Antibody recognition of an Asgard lipoate-protein ligase

The target was lipoate-protein ligase from the Asgard group, possibly a single domain of it: MGSAELKVPDGKLVEATVKISQGKIKEIRITGDFYMHPEEQIEKLEKALIGVPVEKVNEAITKFFKKKQITLVGVRPEDFAKVILMASRK

The starting antibody Fv, numbered sequentially along each chain, was: VH: EVQLVQSGAEVKKPGESLKISCKGSGYDFTNYFMGWVRQMPGEGLEWLGIIEPFFGHAKYSPSFQGQVTISVDKSINTAYLHWSSLKASDTAMYFCARFPRGGGSYPGGENNDPPWGQGTLVTVSS VL: EIQMTQSPSTLSASVGDRVTITCRASQSFYDAVAWYQQKPGKAPKLLIYKTTFLASGVPSRFSASGSGTEFTLTISGLQPDDFATYYCQQYSFRRWAFGQGTKVEIK

The predicted pose of the binder on its target:
């Protein structure tokens, strides 16, 4: 189980905690002081990442945000991918 | 409905241990932080710390680091505040409150109804 | 750690008065400030979130503004139910800071 945080330049803090099993995300929590609306989308993002191979995290995150009307302030979708990959290496 | 129900008032002596609880209901317990706030008699609100309930990772105010332990039992939707050795200066009202994980805007998330527990009065006297 | 300094500590006012409470942050870390009302023996009640937005059910006589390090709560036309203690709070994932409170008392 690994954890990492990322302070986005001119942005907000995002933190991820992950548990990896057989190269895939088994459990994940994304936290921070960024803003996401609708709020429940953070839980849905986490659920969408369960079972995703670590090397496919960027792709999965891009796909998650592409089709949705989500307001995201203080971080970008790629910042989530970055902090998750950082957490997966710990 | 969202509710946070705290354990009852406690009267203790210095040096005794104590664990108080905050049980959440009406929501997905692991989807929110749980925070603890202290209010000493006649004084203001002081943040003690928060816990992310899914992994059980707690963060503490620097003023309270090492003085209390925050924990959860997510199987019964309950957060705890624990002292191993109480001091008279621990006499206070203690509140739990839930906070959004990714809504760094305000407690209670977008519904504008941040639930607070009713408070637990802890009295520590010799 | 962010510190919030609230003034005044006590404010005496009459029903119908306009009162203003000021809160200053030690640094401009995040512009999300909340304001709470608390009556003795009760949990705090949220009044304002995201610096300026009224919480559900809060009367329009409450308003707030601010940016950077300075934030205000204003009560226009004070009512008997408004005699209470008010707290500002700046919050982030790991940094919650309350002001020390302003007690609004009957003159």
């Amino acid at each position: 189980m690994g954890s990492a945080e990322l302070k986005v330049p001119d942005g907000k803090l995002v933190e991820a905690t992950v548990k990896i099993s057989q190269g895939k995300i088994k459990e994940i929590r994304i936290t921070g002081d960024f803003y996401m609306h609708p709020e429940e989308q953070i839980e849905k993002l986490e659920k969408a990442l369960i079972g995703v191979p670590v090397e496919k995290v960027n792709e999965a995150i891009t796909k998650f945000f592409k089709k949705k009307q989500i307001t995201l302030v203080g971080v970008r979708p790629e910042d989530f991918a970055k902090v998750i990959l950082m957490a997966s290496r710990k | 409905e969202v509710q946070l129900v705290q354990s009852g008032a406690e009267v203790k002596k210095p040096g005794e241990s104590l664990k108080i609880s905050c049980k959440g209901s009406g929501y997905d317990f692991t989807n929110y932080f749980m925070g603890w706030v202290r209010q000493m008699p006649g004084e203001g609100l002081e943040w003690l710390g928060i816990i992310e309930p899914f992994f059980g990772h707690a963060k503490y105010s620097p003023s309270f680091q090492g003085q209390v332990t925050i924990s959860v039992d997510k199987s019964i939707n309950t957060a705890y505040l624990h002292w191993s050795s109480l001091k008279a200066s621990d006499t206070a009202m203690y509140f739990c409150a839930r906070f959004p994980r990714g809504g760094g805007s305000y407690p209670g998330g977008e519904n504008n109804d941040p639930p607070w527990g009713q408070g637990t009065l802890v009295t520590v006297s010799s | 750690e962010i510190q919030m300094t609230q003034s005044p500590s006590t404010l005496s006012a009459s029903v119908g008065d306009r009162v203003t409470i000021t809160c200053r942050a030690s640094q401009s870390f995040y512009d999300a400030v909340a304001w709470y009302q608390q009556k003795p023996g009760k949990a705090p009640k949220l009044l304002i979130y995201k610096t300026t937005f009224l919480a559900s059910g809060v009367p329009s006589r409450f308003s707030a503004s601010g940016s950077g390090t300075e934030f205000t709560l204003t009560i226009s036309g004070l009512q008997p139910d408004d005699f209470a203690t008010y707290y500002c709070q700046q919050y982030s994932f790991r940094r919650w800071a309350f002001g020390q409170g302003t007690k609004v008392e009957i003159k």

All structures and effects on binding described here were computed, not measured.

The first round combined heavy Phe55Val and His57Phe and was predicted to be strongly deleterious. In CDR-H2, Phe55 had rested against target Met1, Thr17, Glu27 and Arg29, whereas His57 only grazed Met1 and Thr17. The variant could not be placed reliably on the target. Valine may have been too small to cover this stretch of sheet, and the starting design remained the reference.

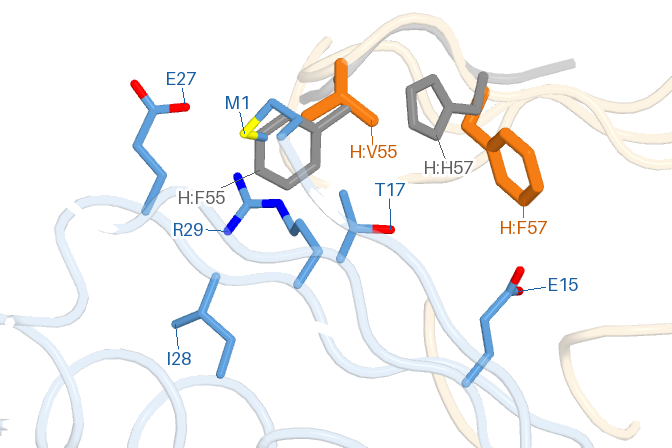
Heavy Phe55Val and His57Phe near target Met1, Thr17, Glu27 and Arg29, with old side chains gray, new ones orange and target residues blue. Dashes in these pictures mark polar contacts in a single prediction; the text goes by what most predictions agree on, which may be fewer bonds.

Heavy Arg101Glu with Ser105Ile, in CDR-H3, was expected to give a much weaker binder. Arg101 had formed a salt bridge with target Glu46 and hydrogen bonds to the backbone of Ile30 and Gly32, while Ser105 merely brushed target Tyr35. No dependable complex emerged, but charge reversal near Glu46 was a plausible cause.

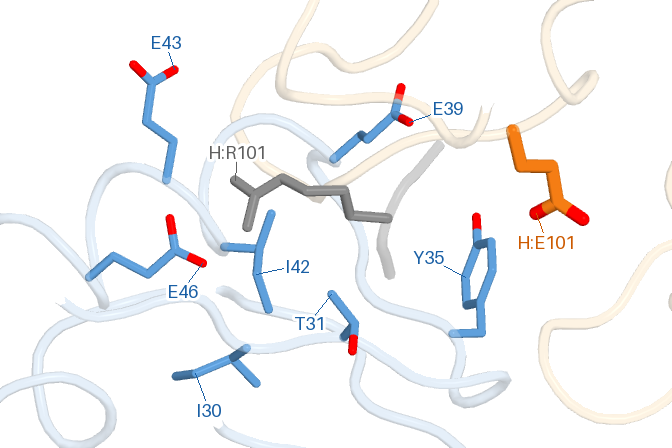
Heavy Arg101Glu, overlaid on the earlier pose, with target Ile30, Thr31 and Glu46.

Round three paired heavy Phe54Ile with light Phe93Ile, and the predicted effect was severely deleterious. The heavy-chain ring had lain against target Glu27 and Arg29, and the CDR-L3 ring against target Glu15, Thr31 and Gly32. The new binding mode was uncertain. Branched isoleucine probably could not reproduce the flat contact of one or both rings.

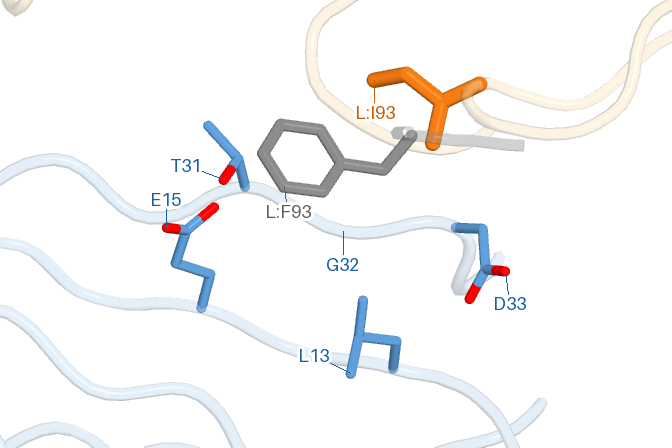
Light Phe93Ile with target Glu15, Thr31 and Gly32.

Heavy Glu52Asn and Phe55Tyr together were expected to make a weaker binder, again without a trustworthy pose. Asparagine removed the charge that had paired with target Arg29, and tyrosine added a hydroxyl to a ring already in contact with the sheet. Either could have been responsible.

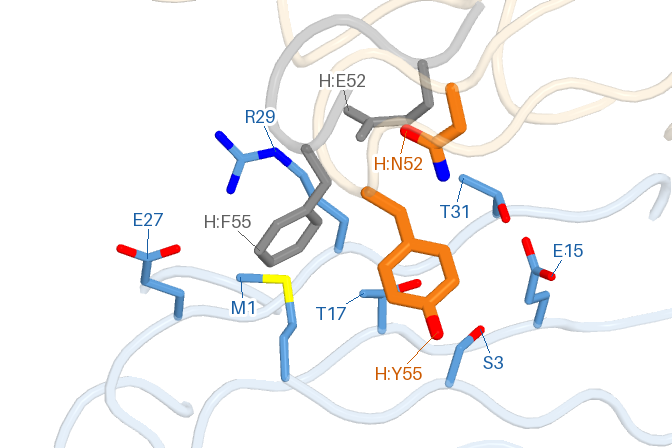
Heavy Phe55Tyr and Glu52Asn with target Thr17, Glu27 and Arg29.

In round five, heavy His57Lys and Gly102Leu were predicted to be highly beneficial. Where histidine had made only glancing contact, Lys57 formed a salt bridge with target Glu15 and hydrogen bonds to Ser3 and Thr17. Gly102 had hardly touched the target, but Leu102 settled against its Thr31, Phe34 and Ile42, between strand and helix. Each new side chain appeared to suit an underused surface, one polar and the other largely hydrophobic. Their shares of the gain were not separated, and both entered the new reference.

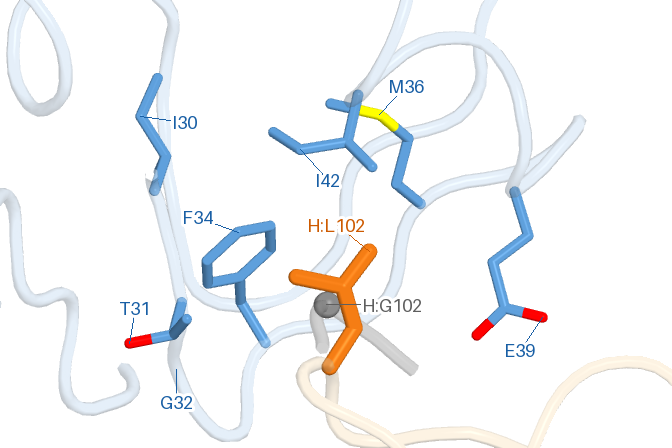
Heavy Gly102Leu with target Thr31, Phe34 and Ile42.

Heavy Thr30Trp with Arg101Val was expected to be a far weaker binder than this reference, and its position on the target was unresolved. Thr30, in CDR-H1, had hydrogen-bonded to target Arg29, where tryptophan may have been too bulky. Valine at heavy 101 lacked the length and charge to engage target Glu46.

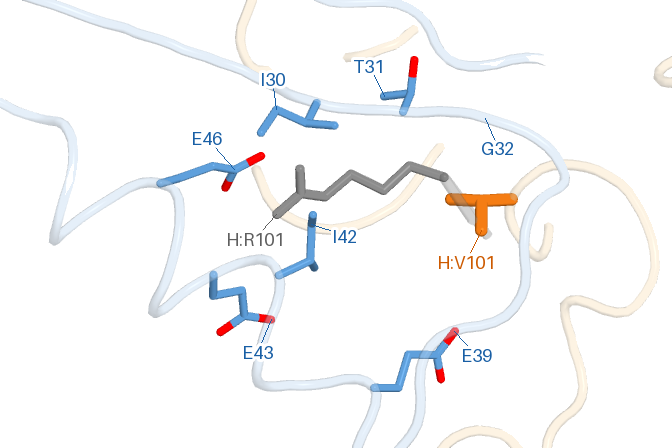
Heavy Arg101Val, superimposed on the earlier pose, with target Ile30, Thr31 and Glu46.

Round seven introduced heavy Asn31Lys and light Arg94Asn, a pair predicted to be neutral. Heavy 31 exchanged a hydrogen bond to target Glu43 for a salt bridge. Light 94 gave up its salt bridges to target Glu5 and Glu15, but heavy Lys59 took up those partners. Gains and losses may have cancelled, and the reference stood.

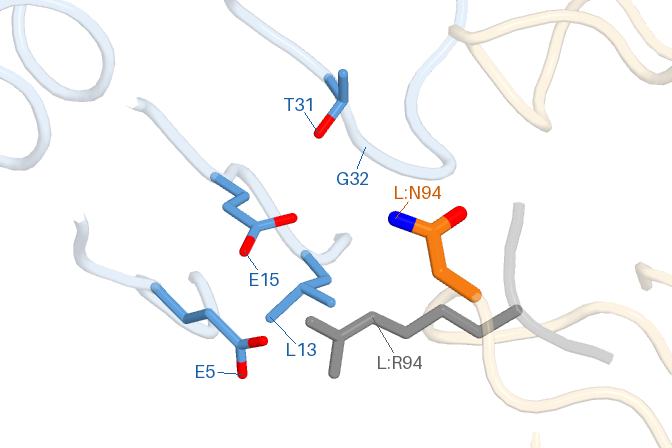
Light Arg94Asn with target Glu5, Leu13 and Glu15.

Heavy Phe33Ala and Arg101Trp, together with light Phe93Val, were predicted to be very deleterious. All three original side chains had touched target Thr31. The changes removed the phenyl rings around it and the charge facing target Glu46, and no credible pose remained from which to apportion the loss.

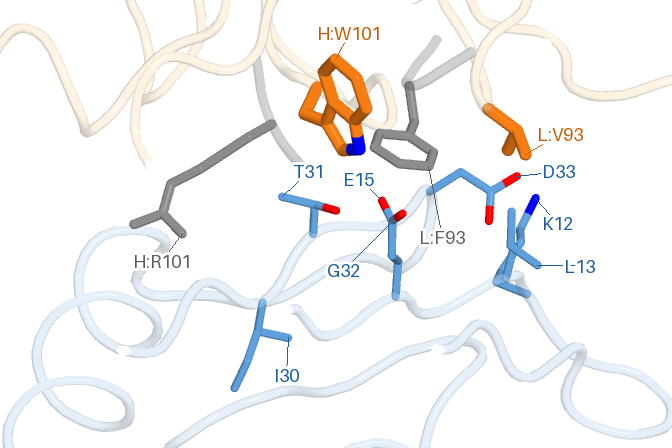
Heavy Arg101Trp and light Phe93Val, laid onto the earlier pose, with target Leu13, Glu15, Thr31 and Gly32.

From heavy Thr30Val and Phe33Tyr, in round nine, a weaker binder was expected. Valine resembles threonine in shape but has no hydroxyl, and the hydrogen bond to target Arg29 gave way to a faint contact. Tyr33 met target Thr31 as phenylalanine had. The missing bond was the visible difference, although a cost from the tyrosine could not be excluded.

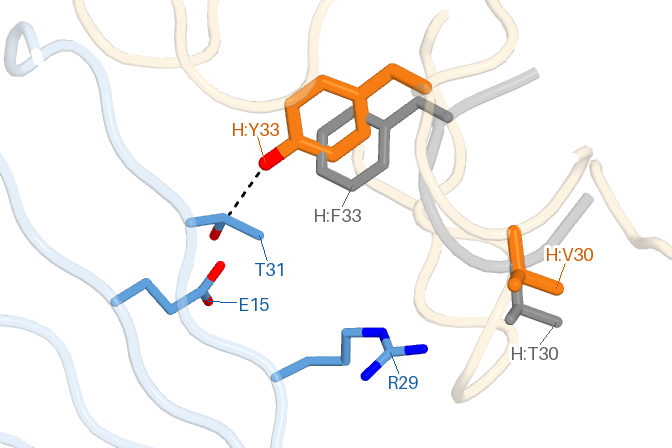
Heavy Phe33Tyr and Thr30Val with target Arg29 and Thr31.

Round ten combined heavy Lys57Leu, Pro100Gly and Gly103Pro, with a deleterious predicted result. Leu57 leaned on target Thr17 but lost lysine's polar bonds. Pro103 touched target Asp33 but, having no amide hydrogen, could not keep the backbone bond to Gly32. Heavy 100 made no lasting contact in either form. The exchange of polar bonds for simple packing probably accounted for the decline.

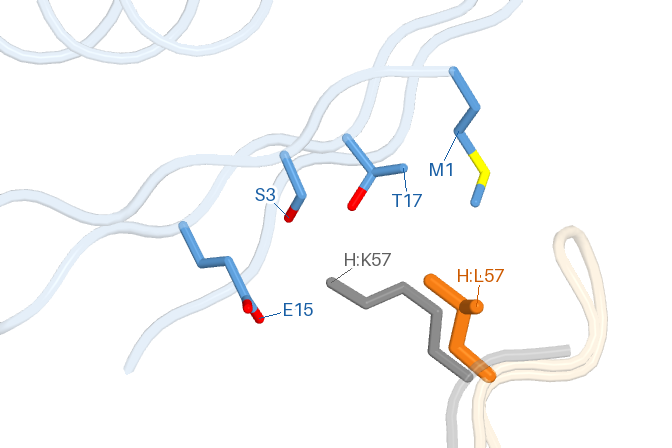
Heavy Lys57Leu with target Ser3, Glu15 and Thr17.

Heavy Gly103Ala, light Phe93His and light Arg94Lys were expected to yield a stronger binder. Ala103 preserved the backbone bond to target Gly32 and added contact with Asp33. His93 retained most of phenylalanine's packing while hydrogen-bonding to target Glu15 and Thr31 and, through its backbone, to Asp33. Lys94 kept the salt bridge to target Glu15 but not that to Glu5, and light Tyr30 gained contacts with target Lys7, Gly11 and Lys12. Adding contacts while conserving the ring and the backbone pairing may explain the benefit. All three changes passed into the reference.

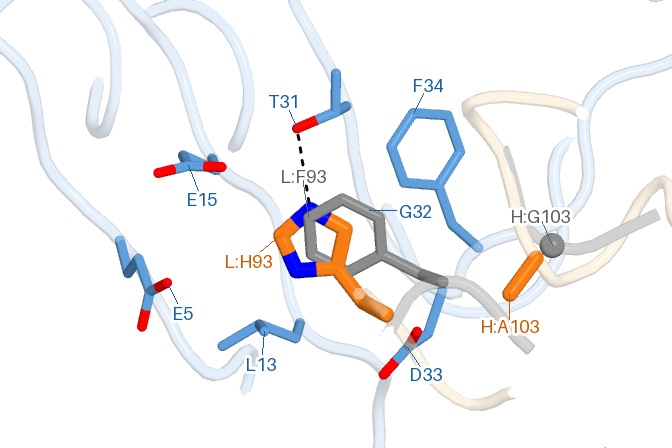
Light Phe93His and heavy Gly103Ala with target Glu15, Thr31, Gly32 and Asp33.

In round twelve, heavy Phe54Gln and Gly104Ile were predicted to be deleterious. Gln54 hydrogen-bonded to target Glu27 and Arg29 but no longer packed against Glu27. Ile104 lay against target Phe34 and Tyr35, yet the backbone bonds from glycine to target Asp33 and Phe34 disappeared, as did several contacts of light Tyr30. A bulky residue may have disturbed the close approach of the main chains.

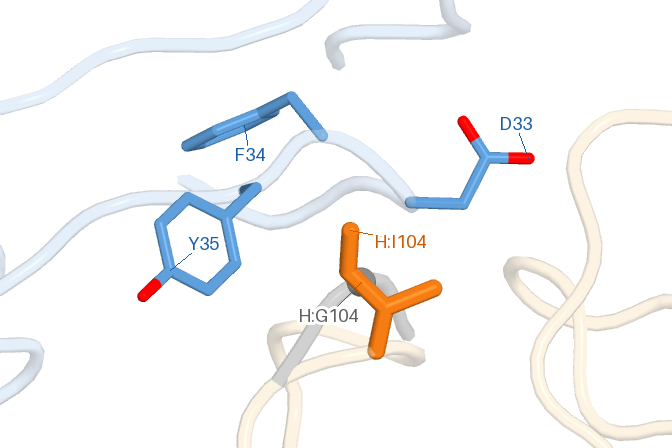
Heavy Gly104Ile with target Asp33, Phe34 and Tyr35.

Heavy Arg101Ile, Ala103Val and Gly104Leu made up the next round and were expected to produce a much weaker binder. Ile101 kept its contacts with target Thr31 and Gly32 but lost the bonds to Ile30 and Glu46. Val103 behaved like alanine. Leu104 touched target Lys12, Asp33 and Tyr35 at the expense of its backbone bonds, and light Tyr30 again lost contacts. Hydrophobic bulk seemed a poor substitute for the polar anchors of CDR-H3.

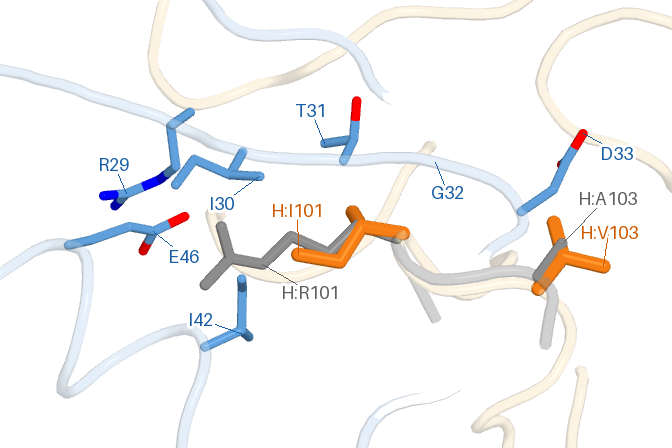
Heavy Arg101Ile and Ala103Val with target Ile30, Gly32, Asp33 and Glu46.

For heavy Gly108Lys with light Tyr30His, the prediction was neutral. Gly108 had skimmed target Glu39, and lysine found no stable partner. In CDR-L1, Tyr30 had contacted target Lys7, Gly11, Lys12 and Asp33, of which histidine kept only Lys12. The contacts did not explain why this cost so little, and neither change was retained.

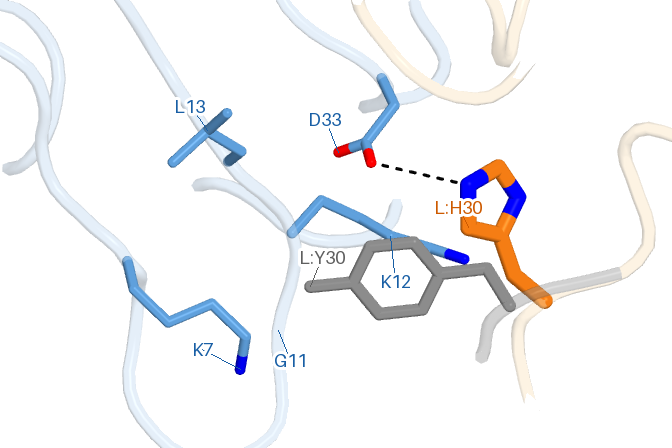
Light Tyr30His with target Lys7, Gly11, Lys12 and Asp33.

Round fifteen tested heavy Asn31Asp and Pro100Ser, which were predicted to be beneficial. Asp31 gave up a hydrogen bond to target Glu43 and formed a salt bridge with Arg29, despite staying near the like-charged glutamate. Ser100 hydrogen-bonded to target Glu39, where proline had offered no steady contact. The backbones of heavy Thr30 and Glu110 also gained bonds to target Arg29 and Glu39, respectively. This fuller polar network was the likely source of the gain, and the variant became the reference.

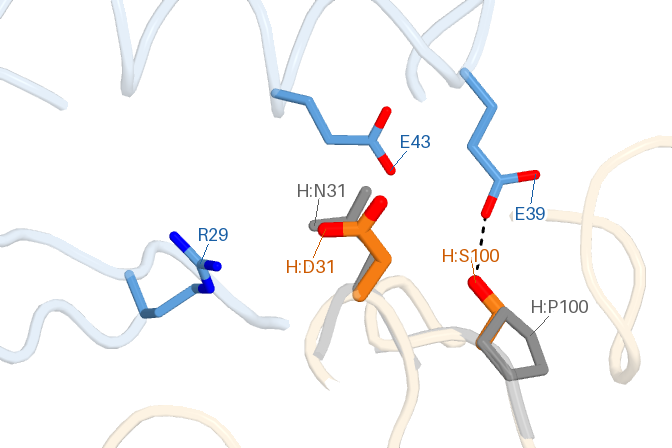
Heavy Asn31Asp and Pro100Ser with target Arg29, Glu39 and Glu43.

Light Tyr30Asp and Thr52Ser left the expected binding essentially unchanged. Asp30 traded tyrosine's broad packing and its bonds to the backbone of target Gly11 and Leu13 for a salt bridge with Lys12, close to the like-charged target Asp33. Light 52 had no persistent contact before or after. As with histidine, light 30 appeared tolerant, and the reference was kept.

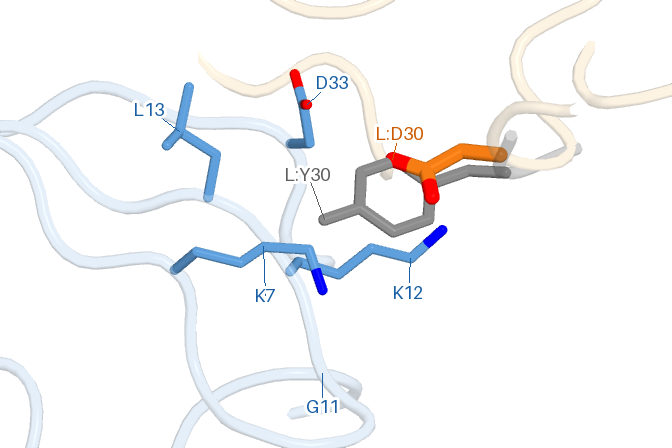
Light Tyr30Asp with target Gly11, Lys12, Leu13 and Asp33.

Heavy Phe55Val returned in round seventeen, now with light Ser92Gly, and a far weaker binder was expected. Phenylalanine had spanned target Met1, Thr17, Glu27, Ile28 and Arg29, whereas valine reached only Thr17. Nearby heavy Lys57 lost its bonds to target Ser3, Glu15 and Thr17, and new contacts elsewhere did not compensate. Since light Ser92 had only skirted target Asp33, the missing ring was the more probable cause.

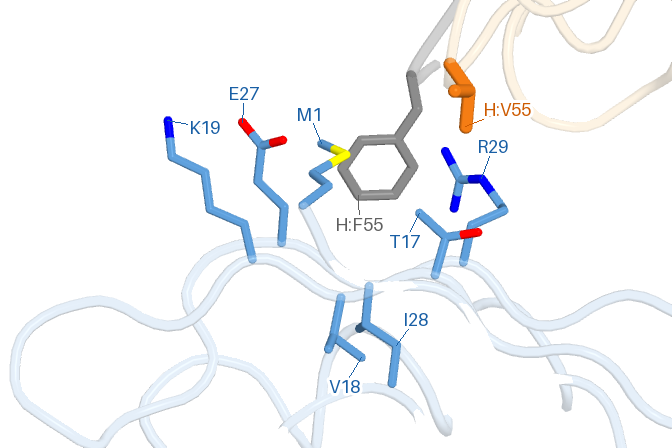
Heavy Phe55Val with target Met1, Thr17, Glu27, Ile28 and Arg29.

The best design was therefore that of round fifteen, which had a confidently modelled interface and was expected to be a much stronger binder than the start. It carried heavy Asn31Asp, His57Lys, Pro100Ser, Gly102Leu and Gly103Ala, with light Phe93His and Arg94Lys.

Its sequence was: VH: EVQLVQSGAEVKKPGESLKISCKGSGYDFTDYFMGWVRQMPGEGLEWLGIIEPFFGKAKYSPSFQGQVTISVDKSINTAYLHWSSLKASDTAMYFCARFSRLAGSYPGGENNDPPWGQGTLVTVSS VL: EIQMTQSPSTLSASVGDRVTITCRASQSFYDAVAWYQQKPGKAPKLLIYKTTFLASGVPSRFSASGSGTEFTLTISGLQPDDFATYYCQQYSHKRWAFGQGTKVEIK

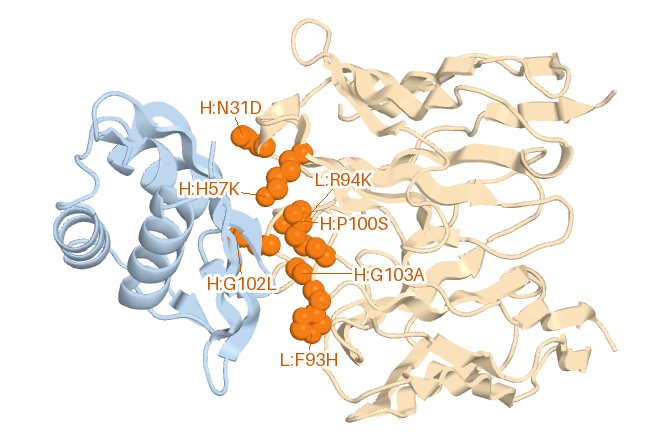
The whole final complex, with the target pale blue, the binder pale orange and side chains differing from the start as orange spheres.

Although changes were always tested in groups, the predictions favored a consistent arrangement. CDR-H3 followed target residues 30 to 34, with arginine at heavy 101 reaching target Glu46 and leucine at heavy 102 covering target Phe34 and Ile42. Alanine and glycine at heavy 103 and 104 allowed backbone pairing, and serine at heavy 100 engaged target Glu39. Across the sheet, the predictions favored phenylalanine at heavy 33, 54 and 55, and lysine at heavy 57 facing target Glu15. Threonine and aspartate at heavy 30 and 31 provided polar partners for target Arg29, against which heavy Glu52 also packed. A ring seemed preferable at light 93, although only the backbone bond of His93 to target Asp33 persisted in the final model. Light 30 and 94 were more permissive.

The predictions disfavored every variant that replaced heavy Arg101 or Phe55, along with those placing proline at heavy 103, a bulky residue at heavy 104, a hydrophobic one at heavy 30 or 57, or a branched aliphatic one at light 93. Added hydrophobic bulk was favored where it filled an unoccupied nonpolar patch and left the surrounding salt bridges and backbone hydrogen bonds intact.